# Designing a Minibinder Against a SWIM Zinc Finger Protein, One Mutation at a Time

The target is zinc finger SWIM domain-containing protein 7-like isoform X1 from *Aphidius gifuensis*; the sequence shown may be a single domain of it.

Target sequence: MNKHNDNPSTSTTIDNIISQEFPDIAKHVLQESAVEFLKQNKFTDSILKKLVDIFGDVFERALKLYETKRVTKIIAFDPVQKGTLKDIYESRWLIEVKGLTGECYTLFPNVNFCSCYSFRYHVLGDQSELTCKHLLAAWLANLDTKKLNINSLTPVQFKNLLHYQVTYIQDESTN

Starting binder, 78 residues: MSEEEEREQRKLVEKIKEILEQMGIQIVNFVPPGNREKYREQIEEAYNFLLAEFGEDLPEDMIEELRELYEEIMEEVS

Computed backbone of the complex, before any changes:
Amino acid sequence: MNKHNDNPSTSTTIDNIISQEFPDIAKHVLQESAVEFLKQNKFTDSILKKLVDIFGDVFERALKLYETKRVTKIIAFDPVQKGTLKDIYESRWLIEVKGLTGECYTLFPNVNFCSCYSFRYHVLGDQSELTCKHLLAAWLANLDTKKLNINSLTPVQFKNLLHYQVTYIQDESTN
Amino acid sequence: MSEEEEREQRKLVEKIKEILEQMGIQIVNFVPPGNREKYREQIEEAYNFLLAEFGEDLPEDMIEELRELYEEIMEEVS
Repeated sequence: MNKHNDNPSTSTTIDNIISQEFPDIAKHVLQESAVEFLKQNKFTDSILKKLVDIFGDVFERALKLYETKRVTKIIAFDPVQKGTLKDIYESRWLIEVKGLTGECYTLFPNVNFCSCYSFRYHVLGDQSELTCKHLLAAWLANLDTKKLNINSLTPVQFKNLLHYQVTYIQDESTN
Repeated sequence: MSEEEEREQRKLVEKIKEILEQMGIQIVNFVPPGNREKYREQIEEAYNFLLAEFGEDLPEDMIEELRELYEEIMEEVS
């Protein structure tokens, strides 16, 4: 329990991408959506409509990544901590999202930041979008883990992931 | 403190620096100065995560090096 006030529920995972910089209405819709998903074990039409109202086309593009299982949660296996699921699950993970054109984007816990084109130009630049499709797809897949690939690595393998290319400034022909 | 272990620690430090620097560069390049404060929290979260998960075995001088870089980036993003 490294968060002190948590139980080992999916609500901690859901909070990992919620940004303090989001408008209160968007934060409330995300939280409501998570609660309803846990009750219904699906995204109801009402929830989908609210999410589209908040995130627009970005949400629909995130759904495509989520539905086609483009989101992988990479966890570090730690033999010392194998006795508690909560400690293993919570403390050592990254998310990798593979775009439809093959690019991979690494997302960190609790960080609403992505190196993709849409995040640079539409989240940071003109601020027309609250987040990108990769961060939203990660949120969807962490809420509905049937759509989440899990990749378990040793601690050494996990540290080697940082040598994977996270910094990305490429040809603007990609979206 | 073997030479091989120190080389691996140095590689890790340089990668953490690259990640934080790229976040700062993108914010400076794409976010108008009046709007940058809301993204500084994202750099802080990344810094805290990287130190918590990867900094445990780093010597104090390398942790200090990361902290100094973090403070420089936060100043540039201000």

Every structure and every binding outcome described here was computed by a prediction model; nothing was measured in the lab.

## 1. Ile27 to arginine, Tyr39 to phenylalanine, Gln42 to lysine

The first candidate carried three mutations: arginine in place of Ile27, phenylalanine in place of Tyr39 and lysine in place of Gln42. In the starting design, Ile27 on helix 1 rested against the target's Phe113. On helix 2, Tyr39 touched the target's Leu124 and hydrogen-bonded to the backbone of Val123, while Gln42 lay against Val111 and Asn112 and hydrogen-bonded to the backbone of Asn112.

Upon making these three changes, the complex with the target was predicted to form far less readily. The model found no placement it could trust, so there were no new contacts to read. Arginine puts a charge where a greasy side chain had met Phe113, which may have hurt, but the three mutations came together and none can be blamed alone. The starting design remained the best design so far.

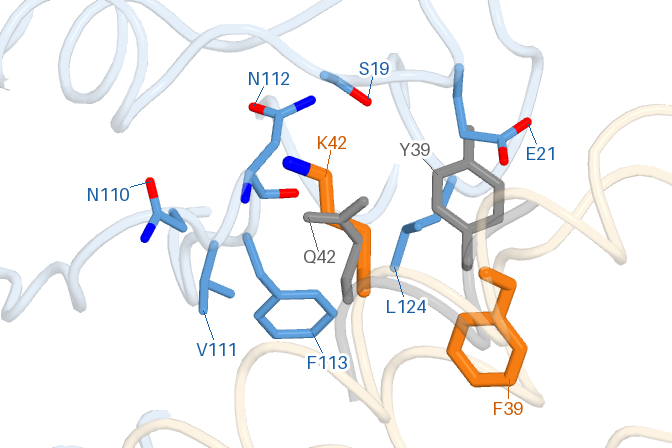
Binder mutations Gln42 to lysine and Tyr39 to phenylalanine, laid onto the earlier design's pose, with the old side chains in gray, the new ones in orange and target residues including Val111, Asn112 and Leu124 in blue. These views use one predicted model apiece and draw its polar contacts as dashes; the discussion ignores those that don't recur across predictions.

## 2. Phe49 to proline

This candidate had proline in place of Phe49. Phe49 sits on helix 2, where its ring met the target's Leu94, Phe108 and Pro109.

The verdict on proline in place of Phe49 was sharply reduced predicted binding. Again the model gave no trustworthy pose. The likely reason is a double loss: the aromatic ring is gone, and proline tends to disrupt a helix. The mutation was dropped.

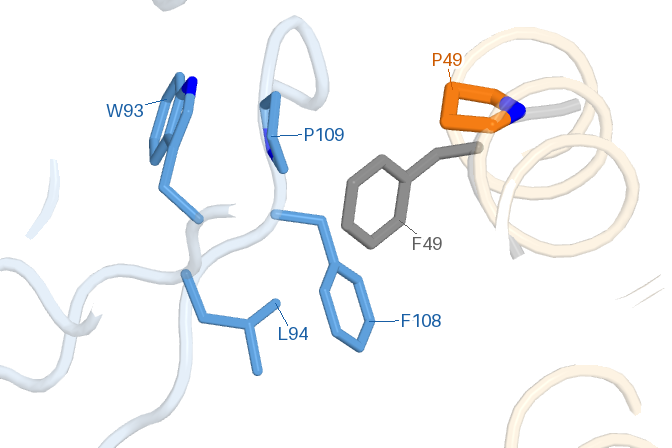
Binder mutation Phe49 to proline, laid onto the earlier design's pose, near the target's Leu94, Phe108 and Pro109.

## 3. Val31 to alanine

Next came alanine in place of Val31. This residue lies in the loop between the first two helices, and the valine was in contact with the target's Leu124.

The binder with alanine in place of Val31 was predicted to be a stronger hit than the best design so far. The smaller side chain only grazed Leu124, while Asn35 of the binder gained a hydrogen bond to the target's Gln127. Whether that bond accounts for the gain is unclear, since the mutated position itself lost contact. Alanine was carried forward.

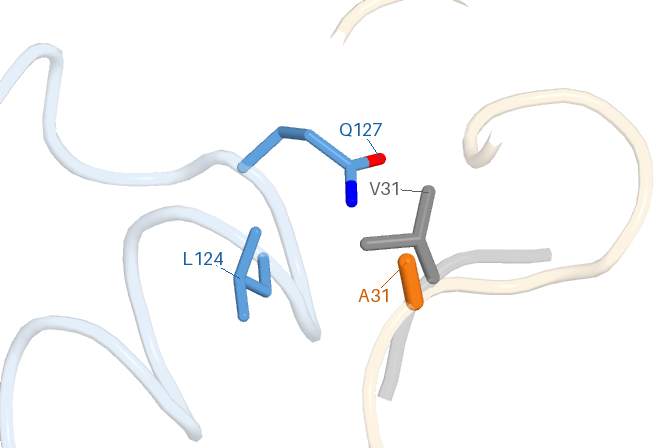
Binder mutation Val31 to alanine, with the target's Leu124 and Gln127.

## 4. Gln26 to isoleucine

Here isoleucine stood in place of Gln26, on helix 1. The glutamine, a polar residue, lay against the ring of the target's Phe113.

For isoleucine in place of Gln26, predicted binding to the target was higher. The new side chain kept Phe113 and also reached the target's Ser115 and Arg120. A greasy side chain probably suits the face of an aromatic ring better than a polar one does. Isoleucine joined alanine 31 in the best design so far.

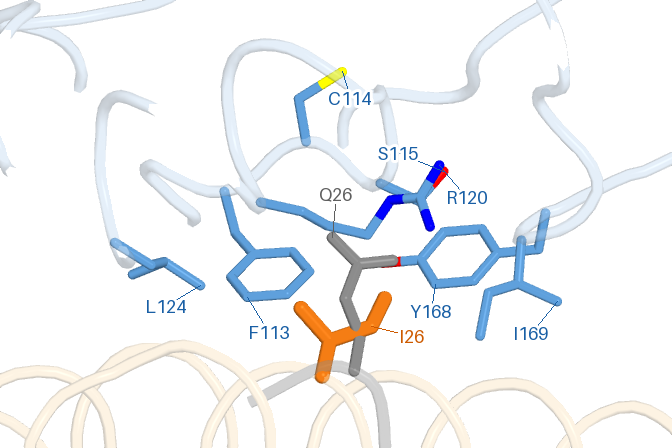
Binder mutation Gln26 to isoleucine, with target residues including Phe113, Ser115 and Arg120.

## 5. Phe49 to arginine

This candidate returned to Phe49, this time with arginine in its place. In the best design so far, the phenylalanine was touching the target's Phe108 and Pro109.

Upon placing arginine at position 49, the complex was predicted to form far less readily, and no reliable pose emerged. Arginine is long enough to reach the target, but it is charged, and that probably sits badly against a greasy patch. Together with the proline result, this suggests that the aromatic ring itself matters here. Phe49 stayed.

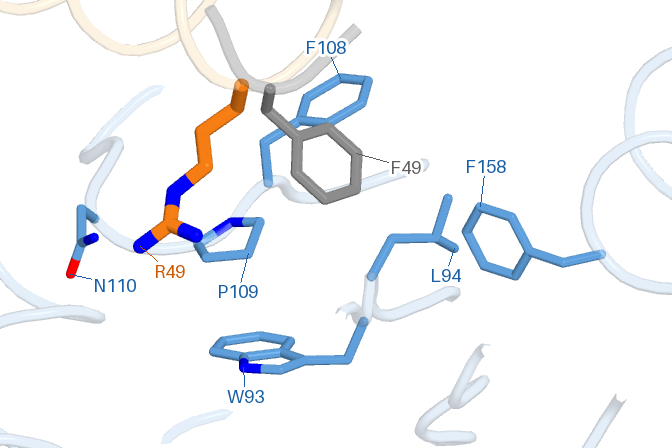
Binder mutation Phe49 to arginine, with target residues including Phe108 and Pro109.

## 6. Lys11 to proline

Proline now took the place of Lys11, near the start of helix 1. The lysine had only a glancing contact with the target's His163.

The verdict on proline in place of Lys11 was unchanged predicted binding. The proline made the same slight contact with His163. With so little contact to lose, the position probably contributes little to binding. The mutation was not carried forward.

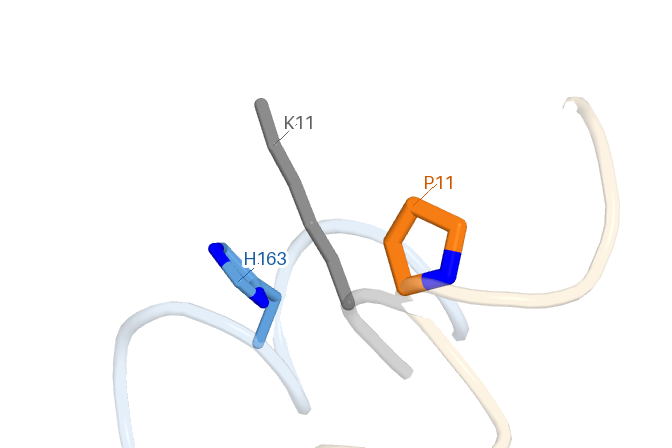
Binder mutation Lys11 to proline, beside the target's His163.

## 7. Ala46 to leucine

The next mutation was leucine in place of Ala46, on helix 2. The alanine came only marginally close to the target's Phe108 and Val111.

The binder with leucine in place of Ala46 was predicted to be a stronger hit than the best design so far. Leucine made full contact with Phe108. Nearby, the binder's Met23 picked up the target's Val111, and Phe49 picked up Leu94. The larger greasy side chain probably fills space beside Phe108 that alanine left open. Leucine 46 was carried forward.

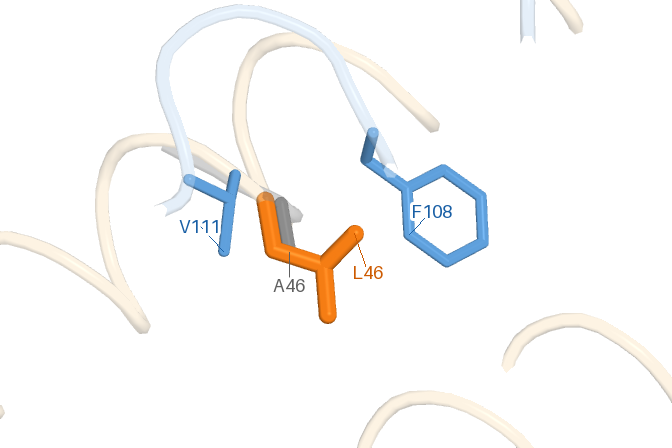
Binder mutation Ala46 to leucine, with the target's Phe108 and Val111.

## 8. Ile19 to leucine, Met23 to phenylalanine, Ala52 to aspartate

Three mutations came together: leucine in place of Ile19, phenylalanine in place of Met23 and aspartate in place of Ala52. Ile19 and Met23 are on helix 1. The first touched the target's Phe108 and Leu162, the second Val111 and Phe113. Ala52, on helix 2, had no lasting contact with the target.

For this trio, predicted binding to the target was lower. Leucine 19 kept Phe108 but lost Leu162, phenylalanine 23 held both of its partners, and aspartate 52 still touched nothing. The binder's Lys15 also shifted from Leu162 to His163. Loosened contact around Leu162 may be part of the reason, but the trio cannot be separated. None of the three was kept.

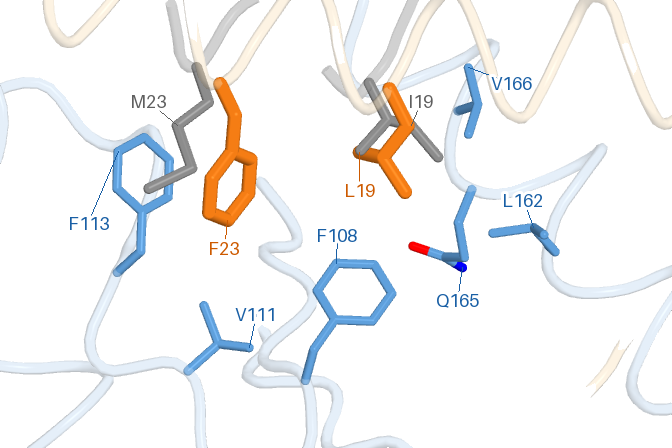
Binder mutations Ile19 to leucine and Met23 to phenylalanine, with target residues including Phe108, Val111, Phe113 and Leu162.

## 9. Phe30 to tyrosine, Glu45 to glycine, Leu46 to methionine

Another trio followed: tyrosine in place of Phe30, glycine in place of Glu45 and methionine in place of Leu46. Phe30, at the end of helix 1, touched the target's Arg120, Tyr121 and Leu124. On helix 2, Glu45 lay against Asn110 and Leu46 against Phe108.

Upon making these changes, the complex was predicted to form less readily. Tyrosine 30 kept its contacts and added a hydrogen bond to Arg120, and methionine 46 touched both Phe108 and Val111. Glycine 45, however, lost Asn110. Elsewhere, the binder's Ile19 let go of Phe108, Met23 of Val111, and Gln42 of its hydrogen bond to the backbone of Asn112. Glycine has no side chain to offer and tends to loosen helices, a possible cause that this trio cannot confirm. The best design so far was unchanged.

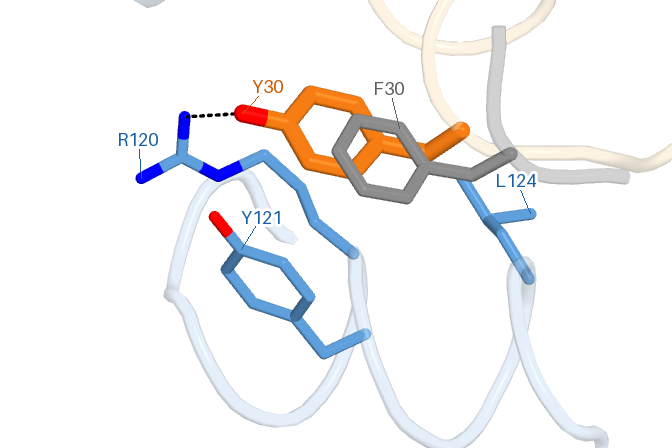
Binder mutation Phe30 to tyrosine, with the target's Arg120, Tyr121 and Leu124.

## 10. Ala31 to leucine

Position 31 came up again, now with leucine in place of the alanine carried forward earlier. That alanine was in contact with the target's Leu124.

The verdict on leucine in place of Ala31 was unchanged predicted binding. Leucine also met Leu124. The binder's Tyr39 gained the target's Phe119, while Asn35 lost its hydrogen bond to Gln127. These shifts may simply have offset each other. Alanine stayed.

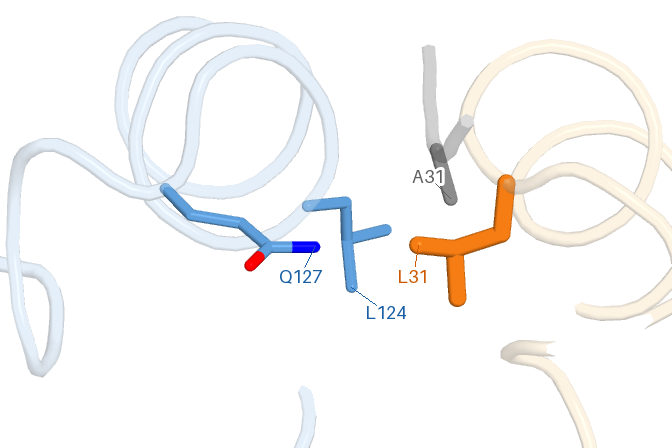
Binder mutation Ala31 to leucine, with the target's Leu124 and Gln127.

## 11. Glu53 to aspartate

This candidate had aspartate in place of Glu53, on helix 2. The glutamate formed a salt bridge with the target's Arg92 and also lay against Arg92 and Phe158.

The binder with aspartate in place of Glu53 was predicted to be a comparable hit to the best design so far. The shorter aspartate lost the contact with Phe158 but kept the salt bridge. Retaining the negative charge opposite Arg92 is probably what mattered. Glutamate stayed.

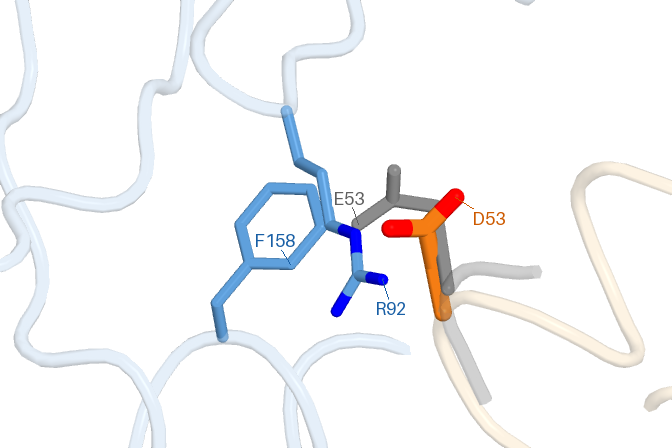
Binder mutation Glu53 to aspartate, with the target's Arg92 and Phe158.

## 12. Phe30 to tyrosine, alone

Tyrosine in place of Phe30 was now tested by itself. The phenylalanine was touching the target's Arg120, Tyr121 and Leu124.

For tyrosine in place of Phe30, predicted binding to the target was steady. The tyrosine touched the same three residues, which fits one aromatic ring replacing another. It also suggests that the weaker result of the earlier trio came from glycine 45, methionine 46 or their combination. Phenylalanine stayed.

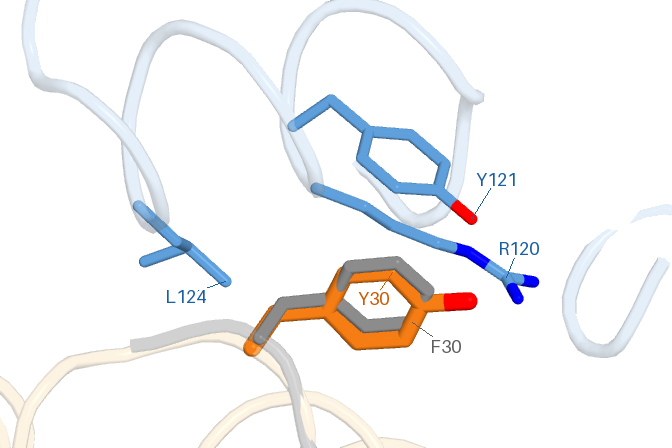
Binder mutation Phe30 to tyrosine as a single change, with the target's Arg120, Tyr121 and Leu124.

## 13. Phe30 to aspartate, Glu45 to asparagine, Phe54 to leucine

This trio put aspartate in place of Phe30, asparagine in place of Glu45 and leucine in place of Phe54. Phe30 had its three partners as before, and Glu45 lay against the target's Asn110. Phe54, on helix 2, touched Phe158, Lys159 and Leu162.

Upon making these changes, the complex was predicted to form more readily. Aspartate 30 gave up Leu124 but formed a salt bridge with Arg120, and its backbone hydrogen-bonded to the backbone of Gly125. Asparagine 45 kept Asn110 and added a hydrogen bond to its backbone. Leucine 54 lost only Phe158. The binder's Lys15 also gained a hydrogen bond to the backbone of Val166. The new polar and charged pairings probably helped, though their shares are unknown. All three mutations were carried forward.

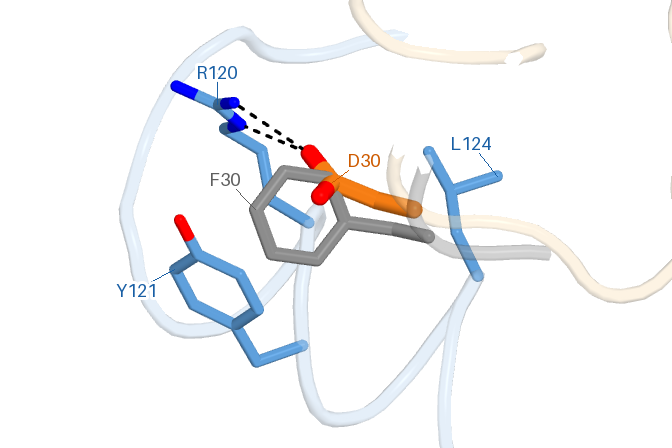
Binder mutation Phe30 to aspartate, with the target's Arg120, Tyr121 and Leu124.

## 14. Pro32 to threonine, Leu50 to histidine, Glu53 to aspartate

Three mutations were combined: threonine in place of Pro32, histidine in place of Leu50 and aspartate in place of Glu53. Pro32, in the loop, touched the target's Gly125. Leu50, on helix 2, just brushed Phe108. Glu53 held its salt bridge with Arg92 and also touched Phe158 and Leu162.

The verdict on this trio was sharply reduced predicted binding. Threonine 32 actually gained hydrogen bonds, to Gln127 and to the backbone of Leu124, and aspartate 53 kept its salt bridge. But on helix 1, Lys15 lost its hydrogen bond to Val166, Glu18 its hydrogen bond to Thr167, and Ile19 its contact with Tyr168. Aspartate 53 had been neutral alone in an earlier background, so suspicion falls on the other two, without proof. The best design so far stood.

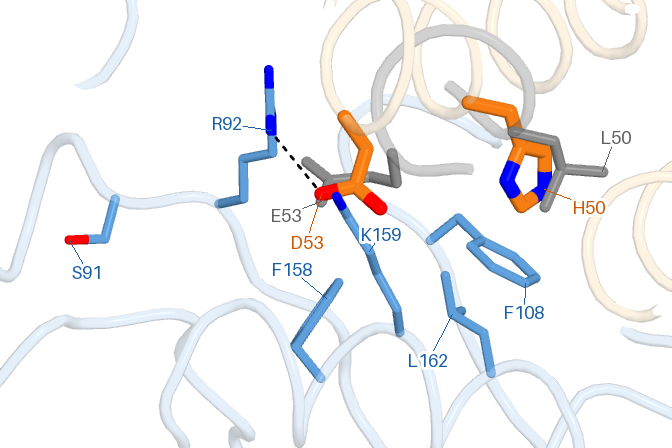
Binder mutations Glu53 to aspartate and Leu50 to histidine, with target residues including Arg92, Phe108, Phe158 and Leu162.

## 15. Leu50 to glutamate

This candidate had a single mutation, glutamate in place of Leu50, the residue that just brushed the target's Phe108.

The binder with glutamate in place of Leu50 was predicted to be a far weaker hit than the best design so far. Glutamate had no lasting contact with the target, and helix 1 again lost ground: Glu18 and Gln22 lost hydrogen bonds to Thr167, and Ile19 lost Tyr168. So slight a direct contact hardly explains so large a drop. Leu50 may instead help hold the binder's own helices together, a role a charged residue would fill poorly. Leucine stayed.

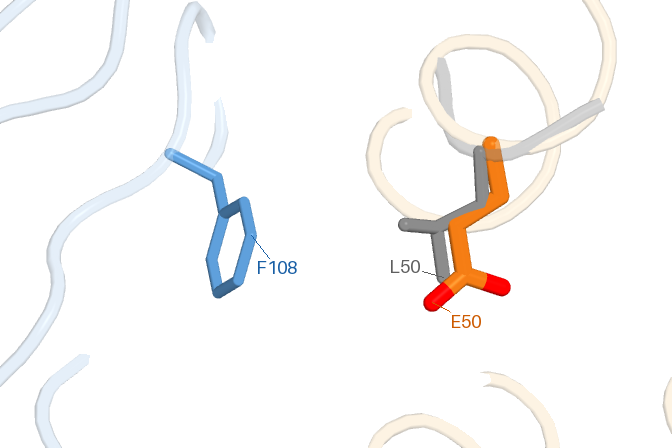
Binder mutation Leu50 to glutamate, near the target's Phe108.

## The best design overall

The best design overall was the one that emerged from candidate 13. It carries isoleucine 26, aspartate 30, alanine 31, asparagine 45, leucine 46 and leucine 54, and it was predicted to bind far better than the starting design.

Final binder: MSEEEEREQRKLVEKIKEILEQMGIIIVNDAPPGNREKYREQIENLYNFLLAELGEDLPEDMIEELRELYEEIMEEVS

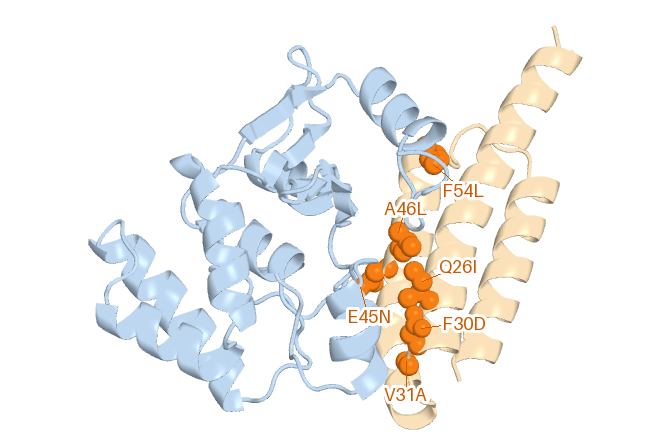
The whole final complex, with the target in pale blue, the binder in pale orange and the side chains that differ from the starting design shown as orange spheres.

## What this target wants from a binder

The predictions favor a greasy core facing the target's Phe108 and Phe113. Position 49 needs its aromatic ring: proline and arginine both failed badly there. Position 46 favors leucine over alanine, and position 26 favors isoleucine over glutamine. Position 50 should stay greasy even though it hardly meets the target. Glutamate alone was very costly there, and histidine appeared in a trio that fell just as hard.

Around that core, the predictions favor matched charges and hydrogen bonds. Position 53 wants an acid opposite Arg92, and aspartate did about as well as glutamate when tested alone. Position 30 accepts phenylalanine or tyrosine equally. Aspartate, which pairs with Arg120, arrived in a winning trio, as did asparagine 45, which bonds to the backbone of Asn110, so their separate worth is likely but unproven.

Some positions are forgiving. Lysine and proline did equally well at 11, and at 31 alanine beat valine but only matched leucine.

What to avoid is clearest at positions 49 and 50: a helix breaker or positive charge at the first, a negative charge at the second. More tentatively, the predictions advise against glycine at 45 and against disturbing Ile27, Tyr39 and Gln42 together, since those changes were tested only in groups.